# How a minibinder met the strand edge and helix of a Leptospira YbjN protein

The starting design was a 76-residue minibinder that laid one strand and two helices against a YbjN domain-containing protein from Leptospira. All structures and binding outcomes described here were computed, not measured.

Target sequence, possibly one domain of the protein: MFSNDTSMQIDSSFNSDKPNKINLANRWNQKMRYSRSYLDTDVRLIIESDFDYSGGVSEEAIREFLQKFQILNSQFTTSLILAE

Starting binder: SINVIVKLKGIPSPEIQSVLQELLDTIQEIAEELVEELPELDEEEIIEITVEIVAEVVQPLVDELVELMLEYFRNN

The two are predicted to dock like this:
């Protein structure tokens, strides 16, 4: 368990009752190279963002990851709201 | 309606999870308000405005997350 914490994954799970979710996930996967979206078994949209810290971390690396994470989620959340 | 839930994997930190959830809740709240207030704009325009406003509003949450993650890595 001590050596098993070498990466962090943040999953944003979006529960929406609209049918356009598959098309939105496919558009994101076609345009976004640093994250991926998919539908889970309950038809929820998942965006996964990975941060690998196995080689050590700096404040700058953490901040850059979090900035990209919030931008990505702002884009996706807005698109999902408009798709309804 | 949309219900967003964040899950943190690989780092067992309820405090980091809680602030991440607050961050995503804030993003949703801002995006919902802008979509409602700017019905004449297209998707790309609303996204650009949302990204800009969110970046300003959530800066304290990002700062808090940076400190929490540095503390986690220092102790583990």

The binder's strand paired with the target strand bearing Q9, D11 and S13. Its first helix rested on the target helix from F69 to L82, and its second ran back along that helix toward E59, ending near target F51 and Y53. Each mutant was made from, and compared with, the best design so far, called the reference. Every replacement was in the binder.

## The paired strand and its surroundings

I5->E, in the binder's strand, left predicted binding about the same. Both residues hydrogen-bonded to target S13 backbone to backbone, an interaction that a charged residue can supply as well as a hydrophobic one.

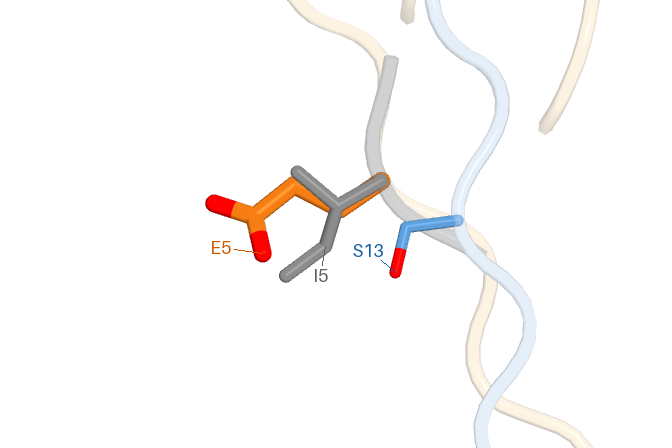
I5->E beside target S13, with the old side chain in gray, the new one in orange and the target in blue. Throughout, dashed lines are the polar contacts of just the one model drawn; the text goes by what most predictions agree on, which may be fewer bonds.

The strand replacements V4->P and K7->N together performed much like the reference in silico. Proline still lay against target F14, and asparagine kept the backbone pairing with target D11. The backbone bond to target N15 passed from binder N3 to I2, suggesting some play at the start of the chain.

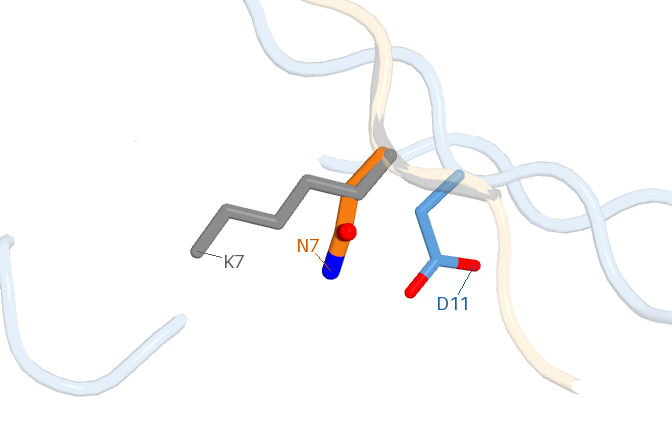
K7->N beside target D11.

Combining G10->A, just past the strand, with V54->I in the second helix hardly changed the modelled interaction. Both positions had only grazed the target, and the larger side chains now reached target M8 and S74, respectively. Losses elsewhere, including the hydrogen bond from binder E43 to target S79, may have offset this packing.

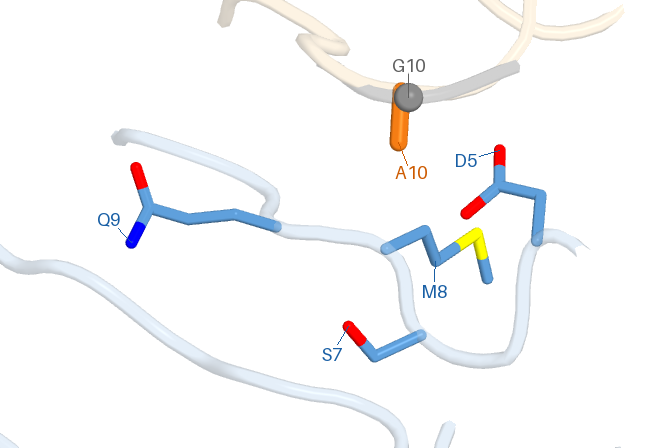
G10->A with target D5, S7, M8 and Q9.

Y72->L, near the end of the second helix, gave a comparable predicted binder. The tyrosine had held no lasting contact, and leucine merely brushed M8 on the target's strand. That methionine exchanged binder I11 and M69 for F73 as its packing partner.

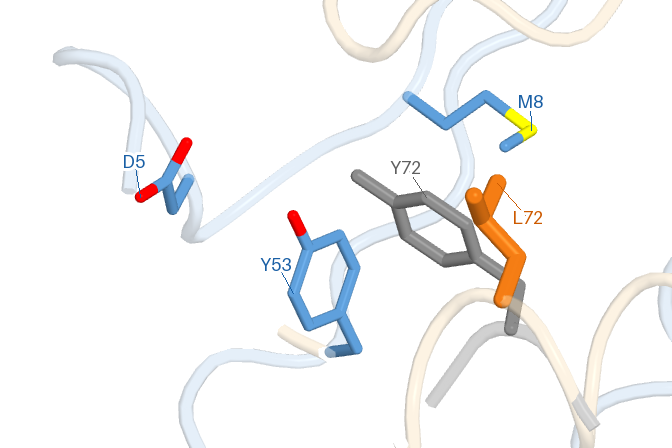
Y72->L with target D5, M8 and Y53.

## The second helix

A mutant carrying V4->I in the strand and I47->E in the second helix was roughly level with the reference in silico. Position 4 stayed on target F14. Glutamate preserved the packing against target Q75 and T78, and added a salt bridge to target K31 and a hydrogen bond to S79. The cost of stripping water from a charge may have cancelled those gains.

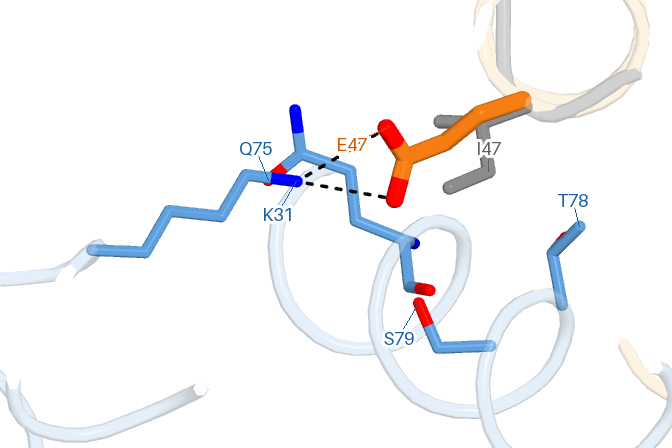
I47->E with target K31, Q75, T78 and S79.

I47->Q and L70->N, toward opposite ends of the second helix, also made little difference to predicted binding. Glutamine retained the old packing while hydrogen-bonding to target S79 and the backbone of Q75. Asparagine gave up leucine's hydrophobic contact with target I62 but formed a hydrogen bond to target E59.

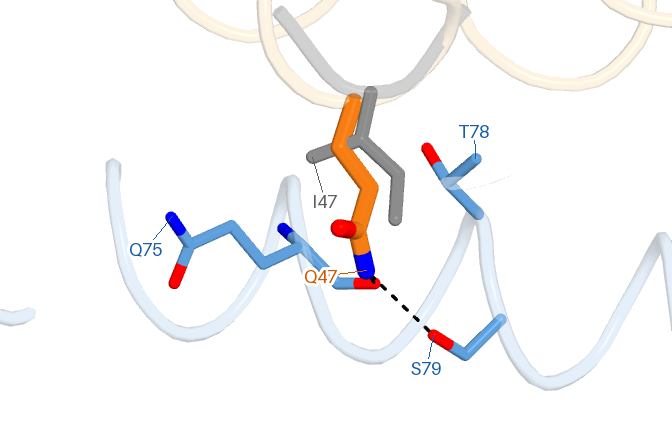
I47->Q with target Q75, T78 and S79.

## The strand, the loops and the first helix

With I5->V, the modelled interaction was essentially unchanged. Valine, branched like isoleucine and well suited to a strand, kept the backbone bond to target S13. Since glutamate had been tolerated too, this position seemed to work mainly through its backbone.

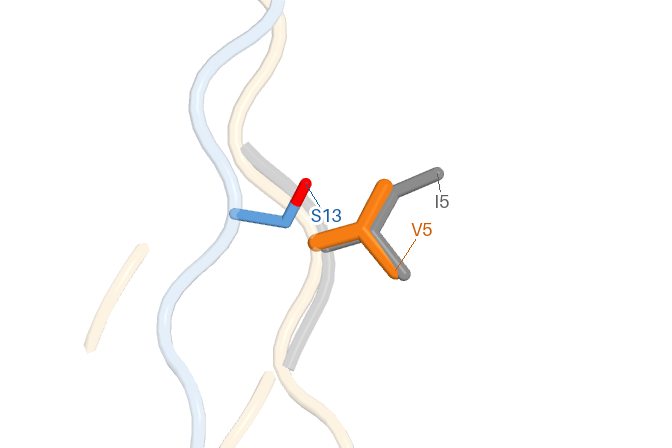
I5->V beside target S13.

I11->V, in the loop after the strand, produced a similar predicted binder. The shorter side chain still reached target M8, so isoleucine's extra carbon appeared dispensable.

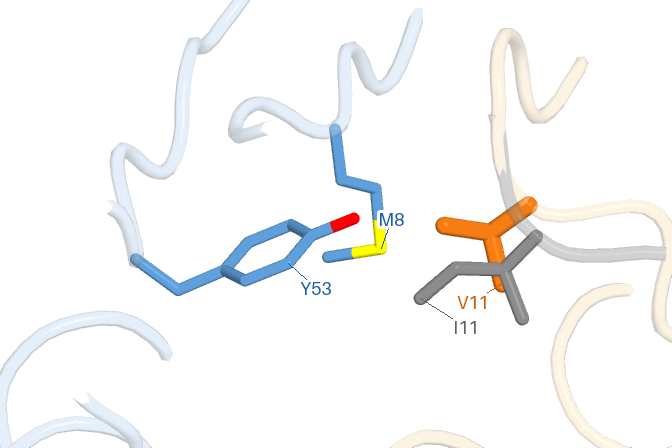
I11->V with target M8 and Y53.

The pair S1->L and V4->L, at the binder's N-terminus and the start of its strand, underperformed in silico. Position 1 still only skimmed target N15, S16 and D17, and position 4 still met target F14. The contacts did not explain the decline, and neither replacement was tested alone.

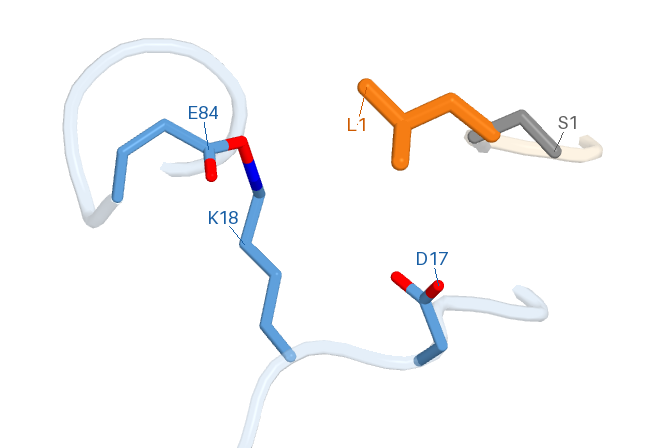
S1->L with target D17, K18 and E84.

L8->I left predicted binding about where it had been. Either isomer rested against target M8 from this strand position, suggesting that the branch point mattered little. The starting design remained the reference.

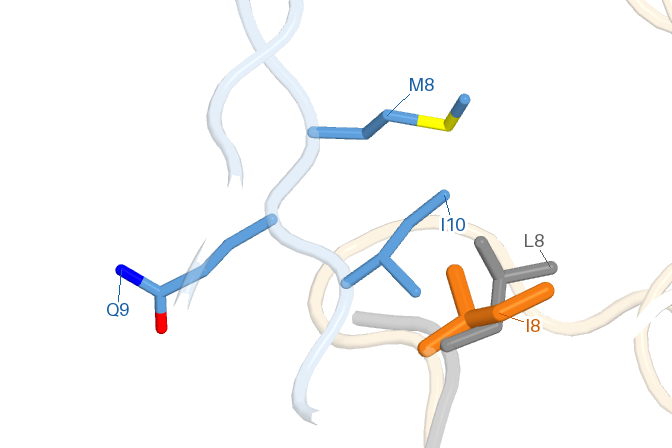
L8->I with target M8, Q9 and I10.

When K7->L in the strand was combined with Q28->L in the first helix, the modelled interaction got stronger, and this mutant became the reference. Position 7 kept its backbone bond to target D11, and position 28 stayed against target T77. Leucine may have suited the methyl group of T77 and the nearby target I81 better than a polar amide did. However, the unchanged partners offered no clear explanation, and the credit belonged to the pair.

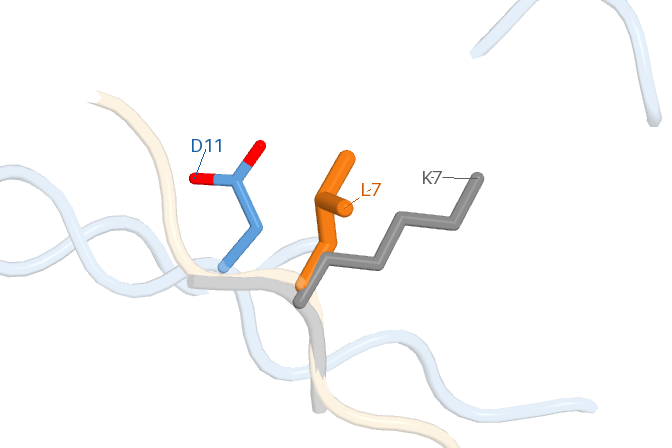
K7->L beside target D11.

On that background, I5->E with D42->S, in the loop between the helices, had no appreciable effect in silico. Glutamate again maintained the backbone pairing with target S13, while neither residue at position 42 held on to the target. Binder L23 lost its contact with target Q70 at no evident cost.

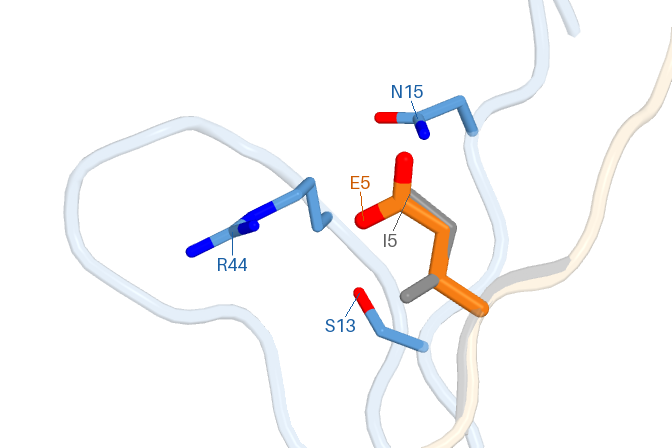
I5->E with target S13, N15 and R44.

N3->P, just before the strand, made a better predicted binder and was carried forward into the reference. Proline preserved the backbone hydrogen bond to target N15 and also packed against that residue. Binder I2 gained contact with target F14, and binder L28 shifted from target T77 to I81. Proline's ring restricts the backbone while leaving its carbonyl free to accept a hydrogen bond, so it may have held this loop in a shape suited to pairing.

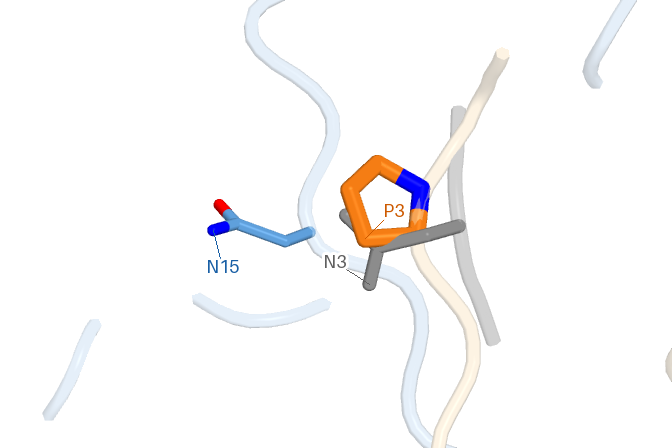
N3->P beside target N15.

## The helical faces and the ends of the strand

I47->T, in the second helix, roughly matched the new reference in silico and was not kept. The smaller threonine touched target Q75 but no longer packed against T78, while binder Q59 gained a hydrogen bond to target Q67. As with glutamate and glutamine, this fairly polar patch seemed to accept a polar side chain without rewarding it.

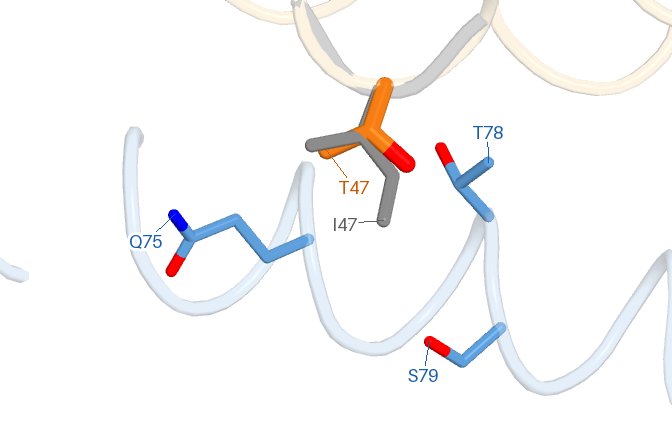
I47->T with target Q75, T78 and S79.

With L8->Q in the strand and V62->F in the second helix, the modelled interaction got weaker. Phenylalanine pressed against target R63, L66 and Q67, which valine had only grazed. Glutamine, however, lost leucine's light contacts with target M8 and I10, and the salt bridge from binder K9 to target D11 disappeared. Either a polar group beside hydrophobic residues or added bulk between the helices could have been responsible.

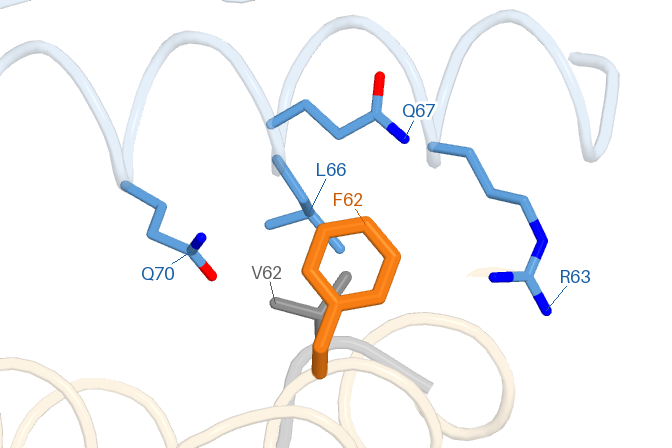
V62->F with target R63, L66, Q67 and Q70.

The reversion P3->N, together with L28->E in the first helix, yielded a poorer predicted binder. Position 3 left target N15 for a backbone hydrogen bond to target R44, and binder I2 took over the pairing. Glutamate scarcely reached target T77 and I81, whereas leucine had rested on I81. The earlier result for proline alone suggested that its removal contributed, and a charge beside a hydrophobic residue may have added to the cost.

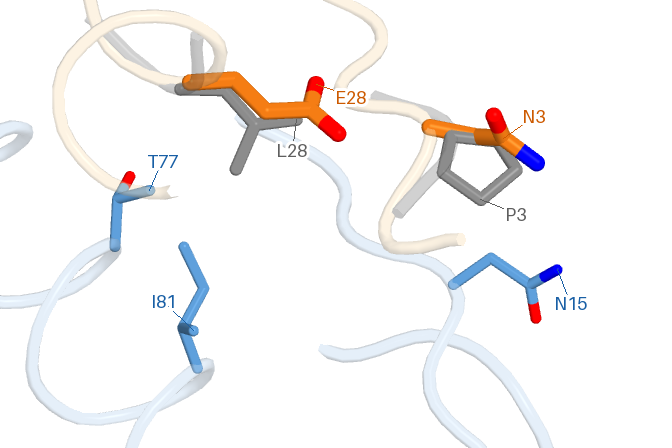
P3->N and L28->E with target N15, T77 and I81.

L8->F in the strand and L28->T in the first helix jointly underperformed in silico. Despite its size, phenylalanine only brushed target I10, while threonine sat on target T77 instead of I81. Binder L20, L24 and I27 lost their packing on target I10, S12 and T77, respectively. The first helix may have been unsettled, though by which replacement was unclear.

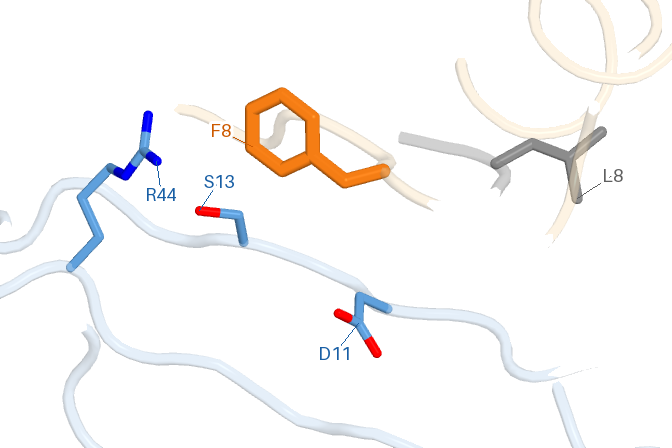
L8->F with target D11, S13 and R44, the old binder overlaid on the new pose.

V4->Y, alone in the strand, weakened the modelled interaction. Valine had sat on target F14, but tyrosine lay against target L80 and I81. Binder I2 also left F14, and binder L7 and K9 lost their backbone bonds to target D11 and Q9. The ring was probably too large for valine's place and disrupted the strand pairing.

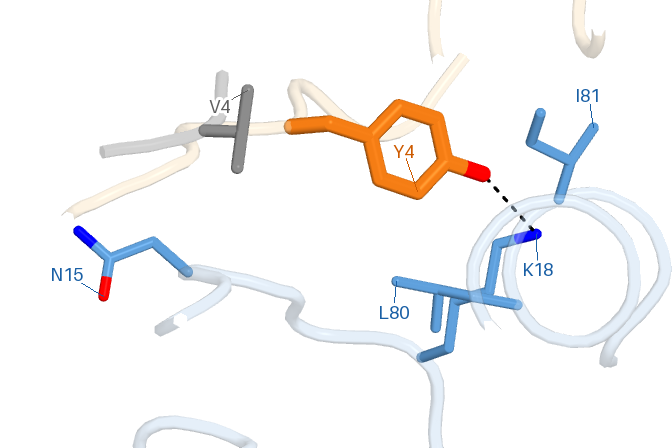
V4->Y with target N15, K18, L80 and I81, the old binder overlaid on the new pose.

## The interface as a whole

The best design carried N3->P, K7->L and Q28->L. It was a far better predicted binder than the starting design, and its interface was modelled with confidence.

Final binder: SIPVIVLLKGIPSPEIQSVLQELLDTILEIAEELVEELPELDEEEIIEITVEIVAEVVQPLVDELVELMLEYFRNN

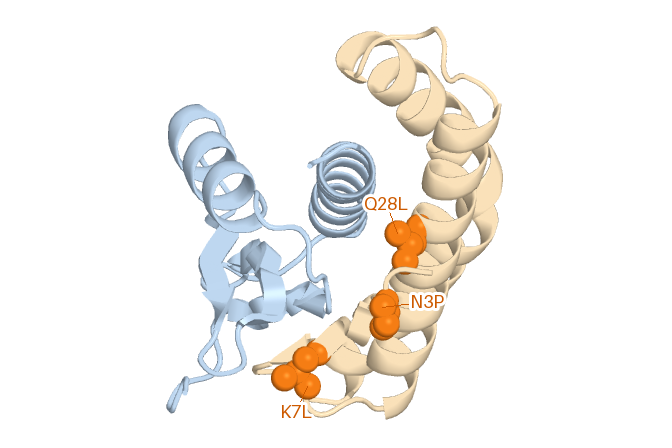
The final complex, with the target in pale blue, the binder in pale orange and side chains that differ from the start as orange spheres.

The predictions favored an intact backbone pairing from binder positions 3, 5, 7 and 9 to target N15, S13, D11 and Q9. Proline at position 3 was the one replacement that helped in isolation. Position 4 appeared to need a compact side chain against target F14: valine, proline and isoleucine were accommodated, whereas mutants with leucine or tyrosine fell behind. Leucine or isoleucine suited position 8, and leucines at 7 and 28 were favored as a pair.

Along the helices, the favored design kept mostly hydrophobic contacts, many never varied. Binder L23, L24, I27, L28, V35 and I46 covered the target helix from F69 to L82. Binder L65, V66, M69 and F73 gathered around target I62 and L66, beside a salt bridge from binder D63 to target R63.

The predictions argued against a large ring at position 4 and, less firmly because the replacements came in pairs, against polar or aromatic residues at 8, polar or charged residues at 28, leucine at 1 and phenylalanine at 62. Positions 5 and 47 tolerated varied chemistry, but extra polar bonds at 47 brought no predicted gain.